Biochemist: Which surface of the target does this minibinder cover? The target is a MarR family DNA-binding transcriptional regulator from Cryptosporangium.

Target sequence: MTDERPIGYWVKSVDRLLEEVFERALTERRIARRHWQTMNVLAAGPRTVAEIAEQLTPFLGADTISAPEVLADLRELGWIAVPDGRYALTEDGQSALESLRAEVLGLRRQATDGVSDEDYRTTVATLRRMSENLHTVG

Starting binder, 65 residues: SEARRRREAMSSEEREAYAAIFLRGFLKSGGADPSTSIEDQMWLFWMAFEIPVTEEEFRRALAAV

Folding the sequences together gives this model.
């Protein structure tokens, strides 16, 4: 006997739940997606505020806080500093980033609990083909 | 997920250039932990930036670091 709910329900459910669980992990640390993105940018090396804003431009929308506001929040948390006019992660910031990355990897493992590698790969391939097919409809 | 829709609306050329910048930075910053699978690393990259990259693109960037 198979689950009677249609595939569209499950696609929306997984998408929403992944986003919700990820956002909860950020909220537990008193940050949002923009802060997380900024920390990942700074992990690659120190950046000026102009460089950070430029890299975040594709992520910014009307409802998104600005780079200076994100930087102010991260400084208040003690996760970034400006030693030479360039923002950099502090040791606490690097530790927080590592903790978040580990938790995000844990989310993958939790989401795939009881899902074999073969079933996972088949699911990805199926969704990819459906996406390709739908592109030709529009 | 308004931000995700904006990124999905990027042109192919914009996405490719953007992906390369973020991939290099991510991989050099410890996102490429050799003790984790490429699937784990790609998951982390997607969750960090929501920039779609293929496994081939990811492996190519990884080999370059």

Structural biologist: It covers a mostly helical surface, where the target's nonpolar Leu18, Phe22, Trp36 and Val104 lie among arginines, along with a neighboring patch around Pro58 and Phe59. The binder's third helix meets the former group, its first helix approaches the patch, and its second reaches from the patch to target Arg101. All the structures and outcomes here are computed predictions, untested by experiment.

Biochemist: What does the first trial, M47E in the third helix, do?

Structural biologist: It ranks worse than the start, which remains the working design. Binder Met47 rests against target Phe22 and Val104. Glutamate keeps Val104 but loses Phe22, and its backbone hydrogen bond moves from target Trp36 to Arg33. Binder Trp43 also loses its hydrogen bond to the Val104 backbone. A charge is probably costly in such oily surroundings.

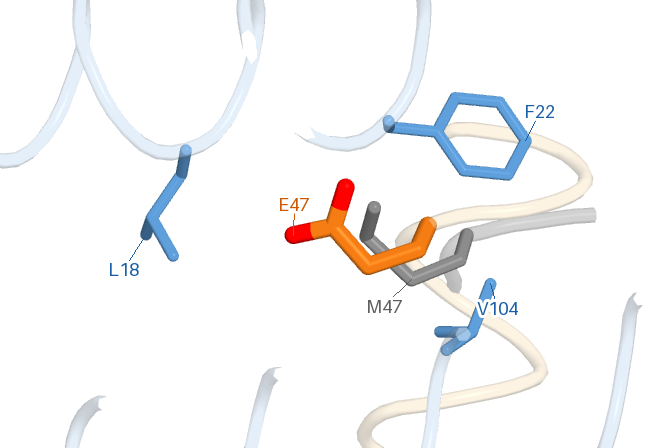
M47E, with the old side chain in gray, the new one in orange, and target Leu18, Phe22 and Val104 in blue. Each close-up shows one of several predicted models, with close polar atoms joined by dashes; some don't hold up in repeat predictions, and the text doesn't count them.

Biochemist: And I21L, in the second helix?

Structural biologist: It scores level with the working design and is not kept. Isoleucine and leucine are similar in size and chemistry, and each only grazes target Gln55.

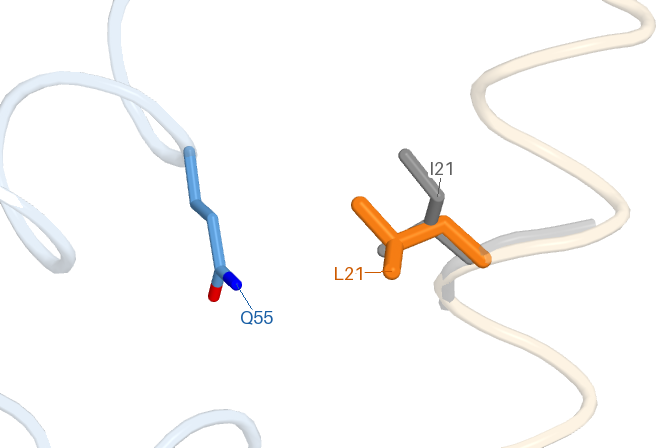
I21L beside target Gln55.

Biochemist: What about S1Y, at the binder's amino terminus?

Structural biologist: The rank is about the same, so serine stays. Neither residue makes lasting contact with the target, which leaves the added ring without a partner.

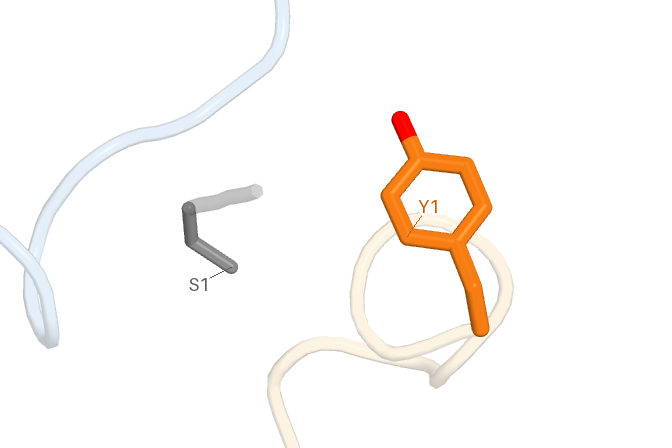
S1Y, with the old binder laid onto the new pose and no target residue near enough to draw.

Biochemist: How does A3V, in the first helix, fare?

Structural biologist: It roughly ties and is dropped. Binder Ala3 just brushes target Arg34 and Phe59, and valine, though larger, settles into no consistent contact.

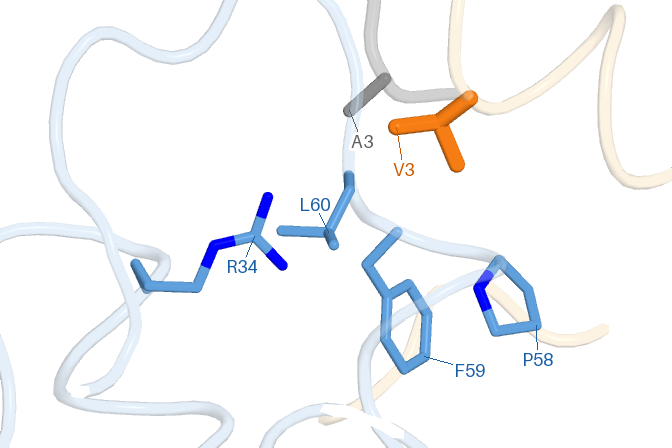
A3V with target Arg34, Pro58, Phe59 and Leu60.

Biochemist: S29T adds a methyl group in the second helix. What happens?

Structural biologist: It scores above the start and becomes the working design. Binder Ser29 touches target Ala43 and hydrogen-bonds to Arg101 through both side chain and backbone. Threonine gives up the backbone bond, keeps the rest, and reaches target Leu97. The likely benefit is extra nonpolar contact without sacrificing the hydroxyl.

Shifts elsewhere may matter too. Binder Tyr18 settles against target Gln55, and binder Lys28 bonds to the backbone of target Ala44. Against that, binder Phe22 leaves target Gln55 and Phe59, binder Met47 loses its bond to target Trp36, and binder Arg24 nears the like charge of target Arg47.

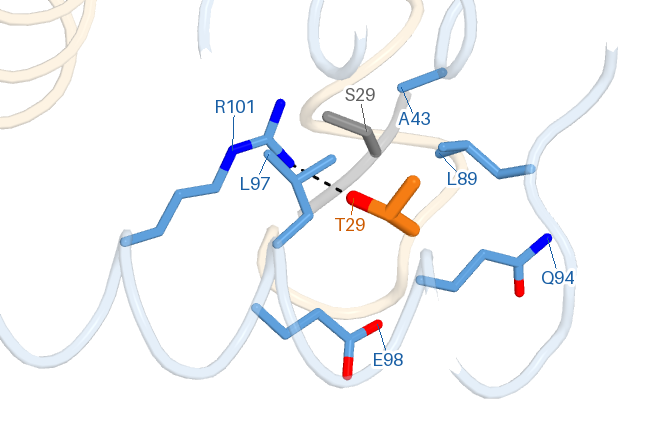
S29T, with the old binder laid onto the new pose, near target Ala43, Leu97 and Arg101.

Biochemist: With Thr29 in place, what does I21D do?

Structural biologist: It ranks about the same, and isoleucine stays. Binder Ile21 now leans on target Val41. Aspartate exchanges that for a salt bridge with target Arg47 and a hydrogen bond to Gln55, and binder Arg24 no longer sits close to Arg47. The new bonds may only repay the lost packing and the cost of stripping water from a charge.

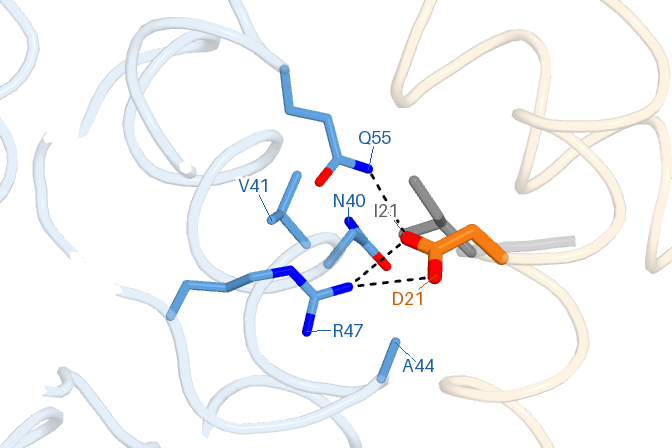
I21D among target Val41, Arg47 and Gln55.

Biochemist: What about G25I, one turn along that helix?

Structural biologist: That scores far below the working design and is discarded. Binder Gly25 only skims target Ala43, Ala44 and Arg101, whereas isoleucine presses against Val41 and Ala44. The binder's Phe22 and Thr29 gain contacts, but its Arg7 and Tyr18 lose hydrogen bonds to the target backbone at Pro58 and Gln55, and its Met10 leaves Pro58. I infer that glycine lets the helix lie close, and that bulk here shifts the binder's seating.

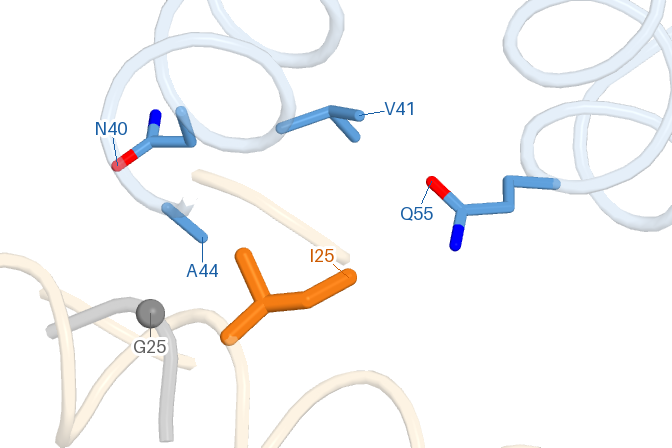
G25I, with the old binder laid onto the new pose, beside target Asn40, Val41, Ala44 and Gln55.

Biochemist: And the neighboring mutation, F26L?

Structural biologist: It ranks better, so the working design now carries S29T/F26L. Both phenylalanine and leucine lie against target Arg101. Elsewhere, binder Arg24 is no longer close to target Arg47, while binder Arg7 loses its bond to the backbone of target Pro58. Less repulsion or an easier fit could help, but the contacts don't clearly explain the gain.

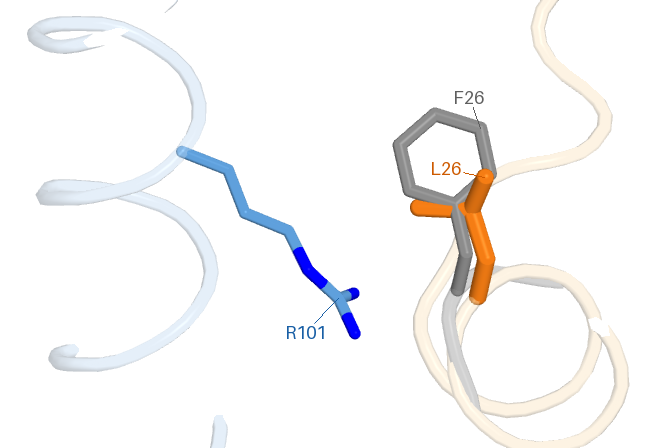
F26L next to target Arg101.

Biochemist: How does L44F, in the third helix, compare?

Structural biologist: It scores below the working design, so leucine stays. Binder Leu44 nestles among target Arg101, Val104 and Leu105. Phenylalanine loses Leu105, although binder Arg7 regains its bond to target Pro58. The large, flat ring probably fits this spot less well than a branched aliphatic chain.

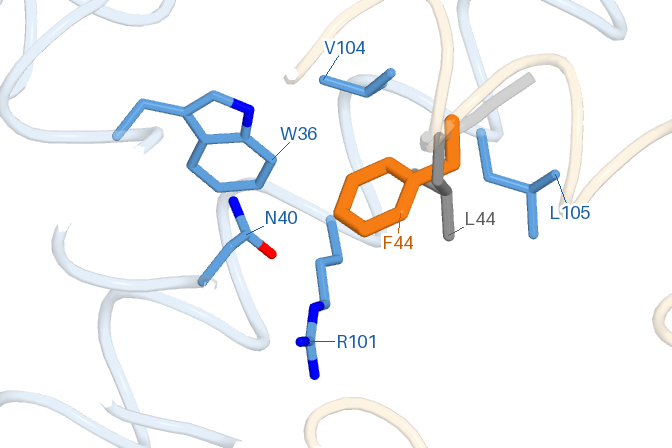
L44F with target Trp36, Arg101, Val104 and Leu105.

Biochemist: What comes of K28V, in the second helix?

Structural biologist: There is no real change in rank, and it is not adopted. Binder Lys28 lies against target Ala44 and hydrogen-bonds to its backbone, while valine merely brushes Ala43. Some other contacts fall away, and binder Glu50 gains a salt bridge with target Arg34. The lysine's bond seems dispensable, or else compensated.

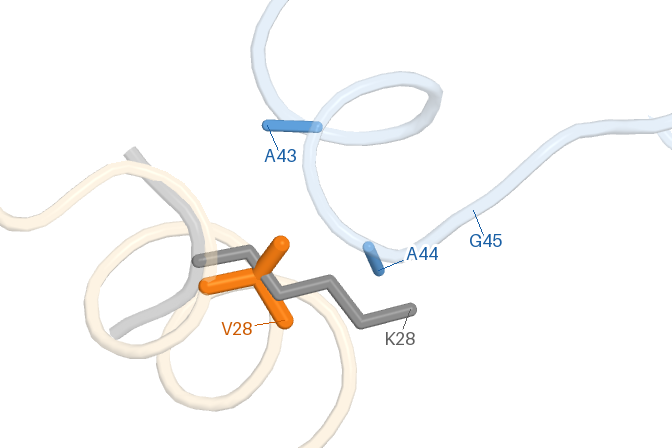
K28V near target Ala43, Ala44 and Gly45.

Biochemist: Back at binder position 44, what does L44V do?

Structural biologist: It scores on a par with the working design, which keeps leucine. Valine holds target Leu105 and trades Arg101 and Val104 for Trp36. Binder Glu39 gains a salt bridge with target Arg108, while binder Phe22 and Phe49 lose some packing. Since both leucine and valine reach Leu105, that contact may be what separates them from phenylalanine.

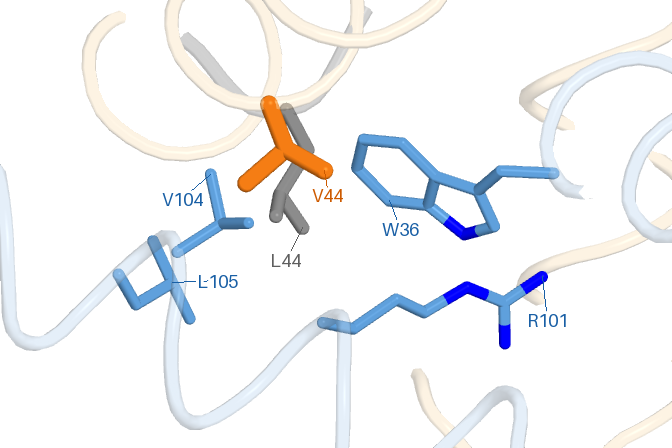
L44V among target Trp36, Arg101, Val104 and Leu105.

Biochemist: R24M removes a charge from the second helix. How does it rank?

Structural biologist: About equally, so arginine remains. Both side chains rest on target Ala44, which suggests that this contact needs only a nonpolar stretch of side chain.

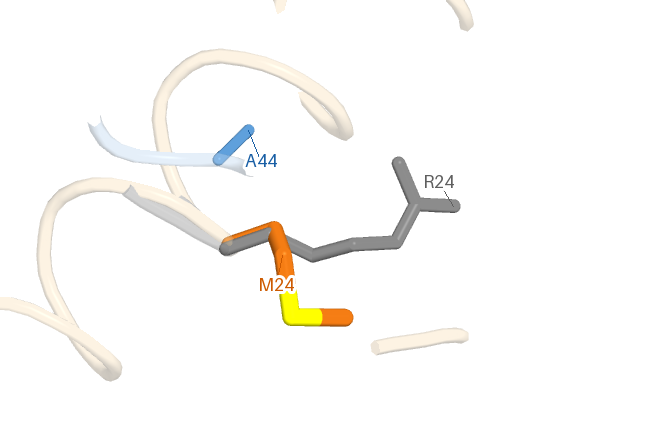
R24M beside target Ala44.

Biochemist: And K28Y?

Structural biologist: It comes out even and is set aside. Tyrosine keeps the contact with target Ala44 but lacks the lysine's hydrogen bond. As with valine, binder Glu50 pairs with target Arg34, while binder Arg7 leaves target Pro58 and binder Ala48 loses its bond to target Gln37. This position appears to accept quite different side chains.

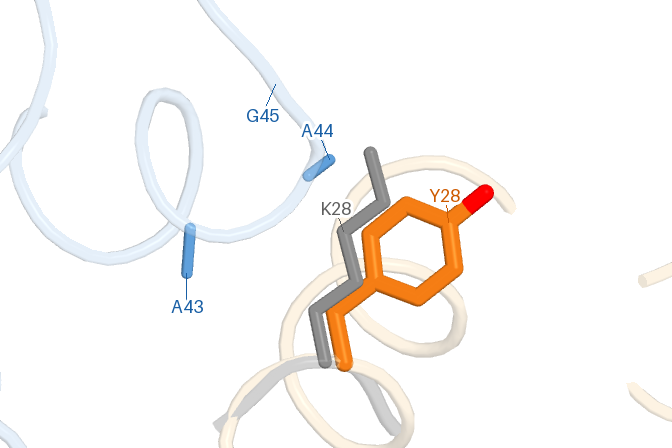
K28Y with target Ala43, Ala44 and Gly45.

Biochemist: What does the trial of A48G, in the third helix, show?

Structural biologist: The rank hardly moves, and alanine stays. Glycine loses the alanine's contact with target Trp36 but keeps the backbone hydrogen bond to Gln37, which needs no side chain. Binder Phe49 also slips off target Val41, apparently at little cost.

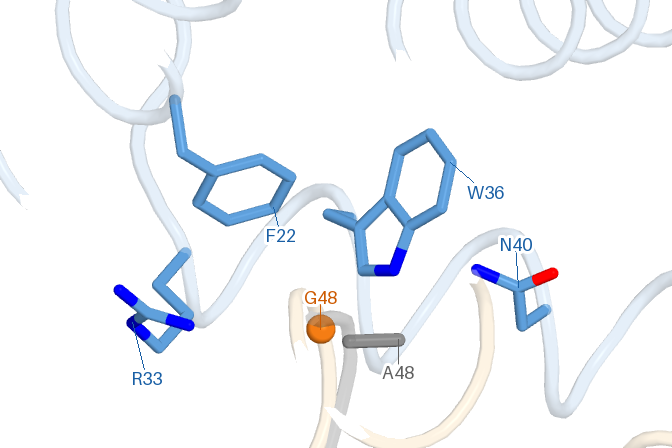
A48G near target Phe22, Arg33, Trp36 and Asn40.

Biochemist: How about E39D, earlier in that helix?

Structural biologist: It scores much the same and is not carried forward. Either acid only just reaches target Arg108. Binder Arg7 recovers its bond to the backbone of target Pro58, without evident benefit.

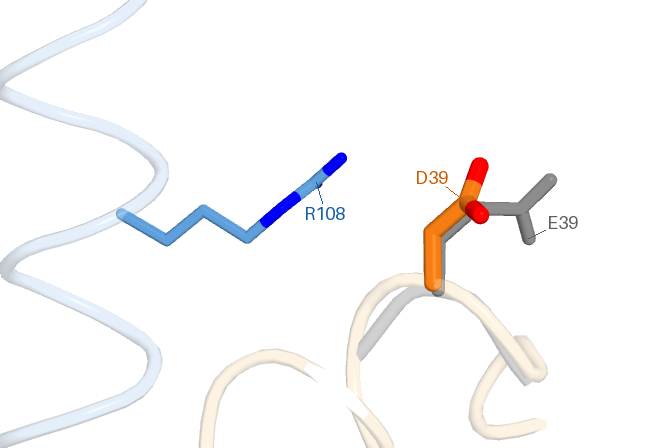
E39D beside target Arg108.

Biochemist: And A3L, in the first helix?

Structural biologist: It ranks alongside the working design, so alanine is retained. Binder Ala3 now sits against target Phe59, and leucine extends that contact to Leu60 and Gly61. However, binder Arg6 loses its bond to the Leu60 backbone and binder Arg7 leaves target Pro58, so gains and losses may cancel.

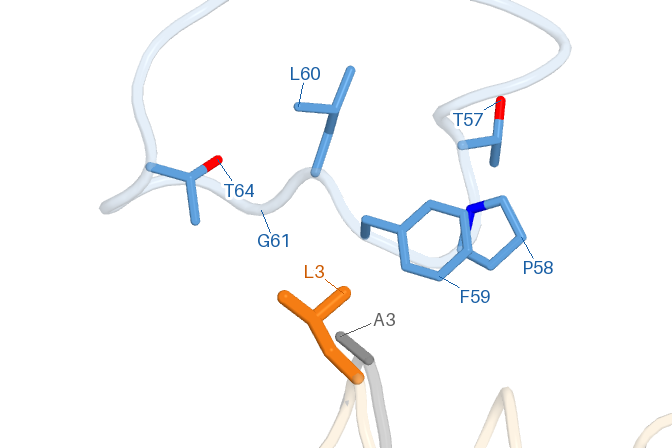
A3L with target Pro58, Phe59, Leu60 and Gly61.

Biochemist: Which design is best overall?

Structural biologist: The one carrying S29T/F26L. It ranks far better than the start, and its interface is predicted with confidence.

Its sequence is: SEARRRREAMSSEEREAYAAIFLRGLLKTGGADPSTSIEDQMWLFWMAFEIPVTEEEFRRALAAV

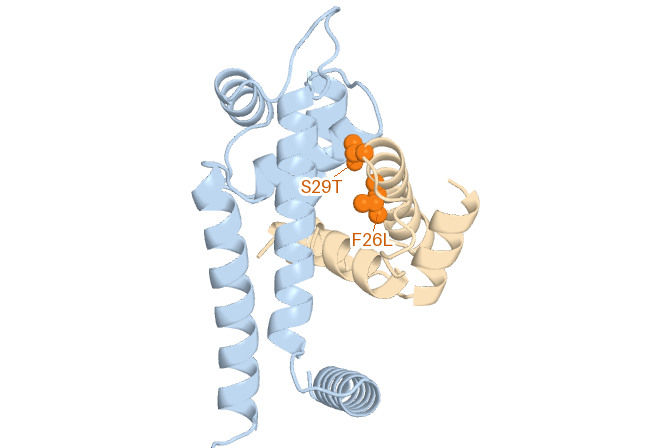
The whole final complex, with the target pale blue, the binder pale orange, and the side chains changed by S29T/F26L as orange spheres.

Biochemist: So what does this target want from a binder?

Structural biologist: The predictions favor a nonpolar face on the binder's third helix. Methionine at 47 covers target Phe22 and Val104, and leucine or valine at 44 reaches target Leu105. In the second helix they favor glycine at 25, leucine at 26 against target Arg101, and threonine at 29 to combine packing with a hydrogen bond to that arginine.

Other modelled contacts look important, though no trial changes those residues. Binder Trp43 lies among target Leu18, Val104, Leu107 and Arg108, and binder Tyr18, Phe49 and Ile51 gather around target Phe59. Binder acids meet the target's arginines, Asp40 pairing with Arg108 and Arg109, and Glu50 with Arg33.

The substitutions tried at binder positions 1, 3, 21, 24, 28, 39 and 48 make little difference, even when they add a salt bridge. The predictions argue against a negative charge at 47, an aromatic ring at 44 and, most strongly, a bulky side chain at 25.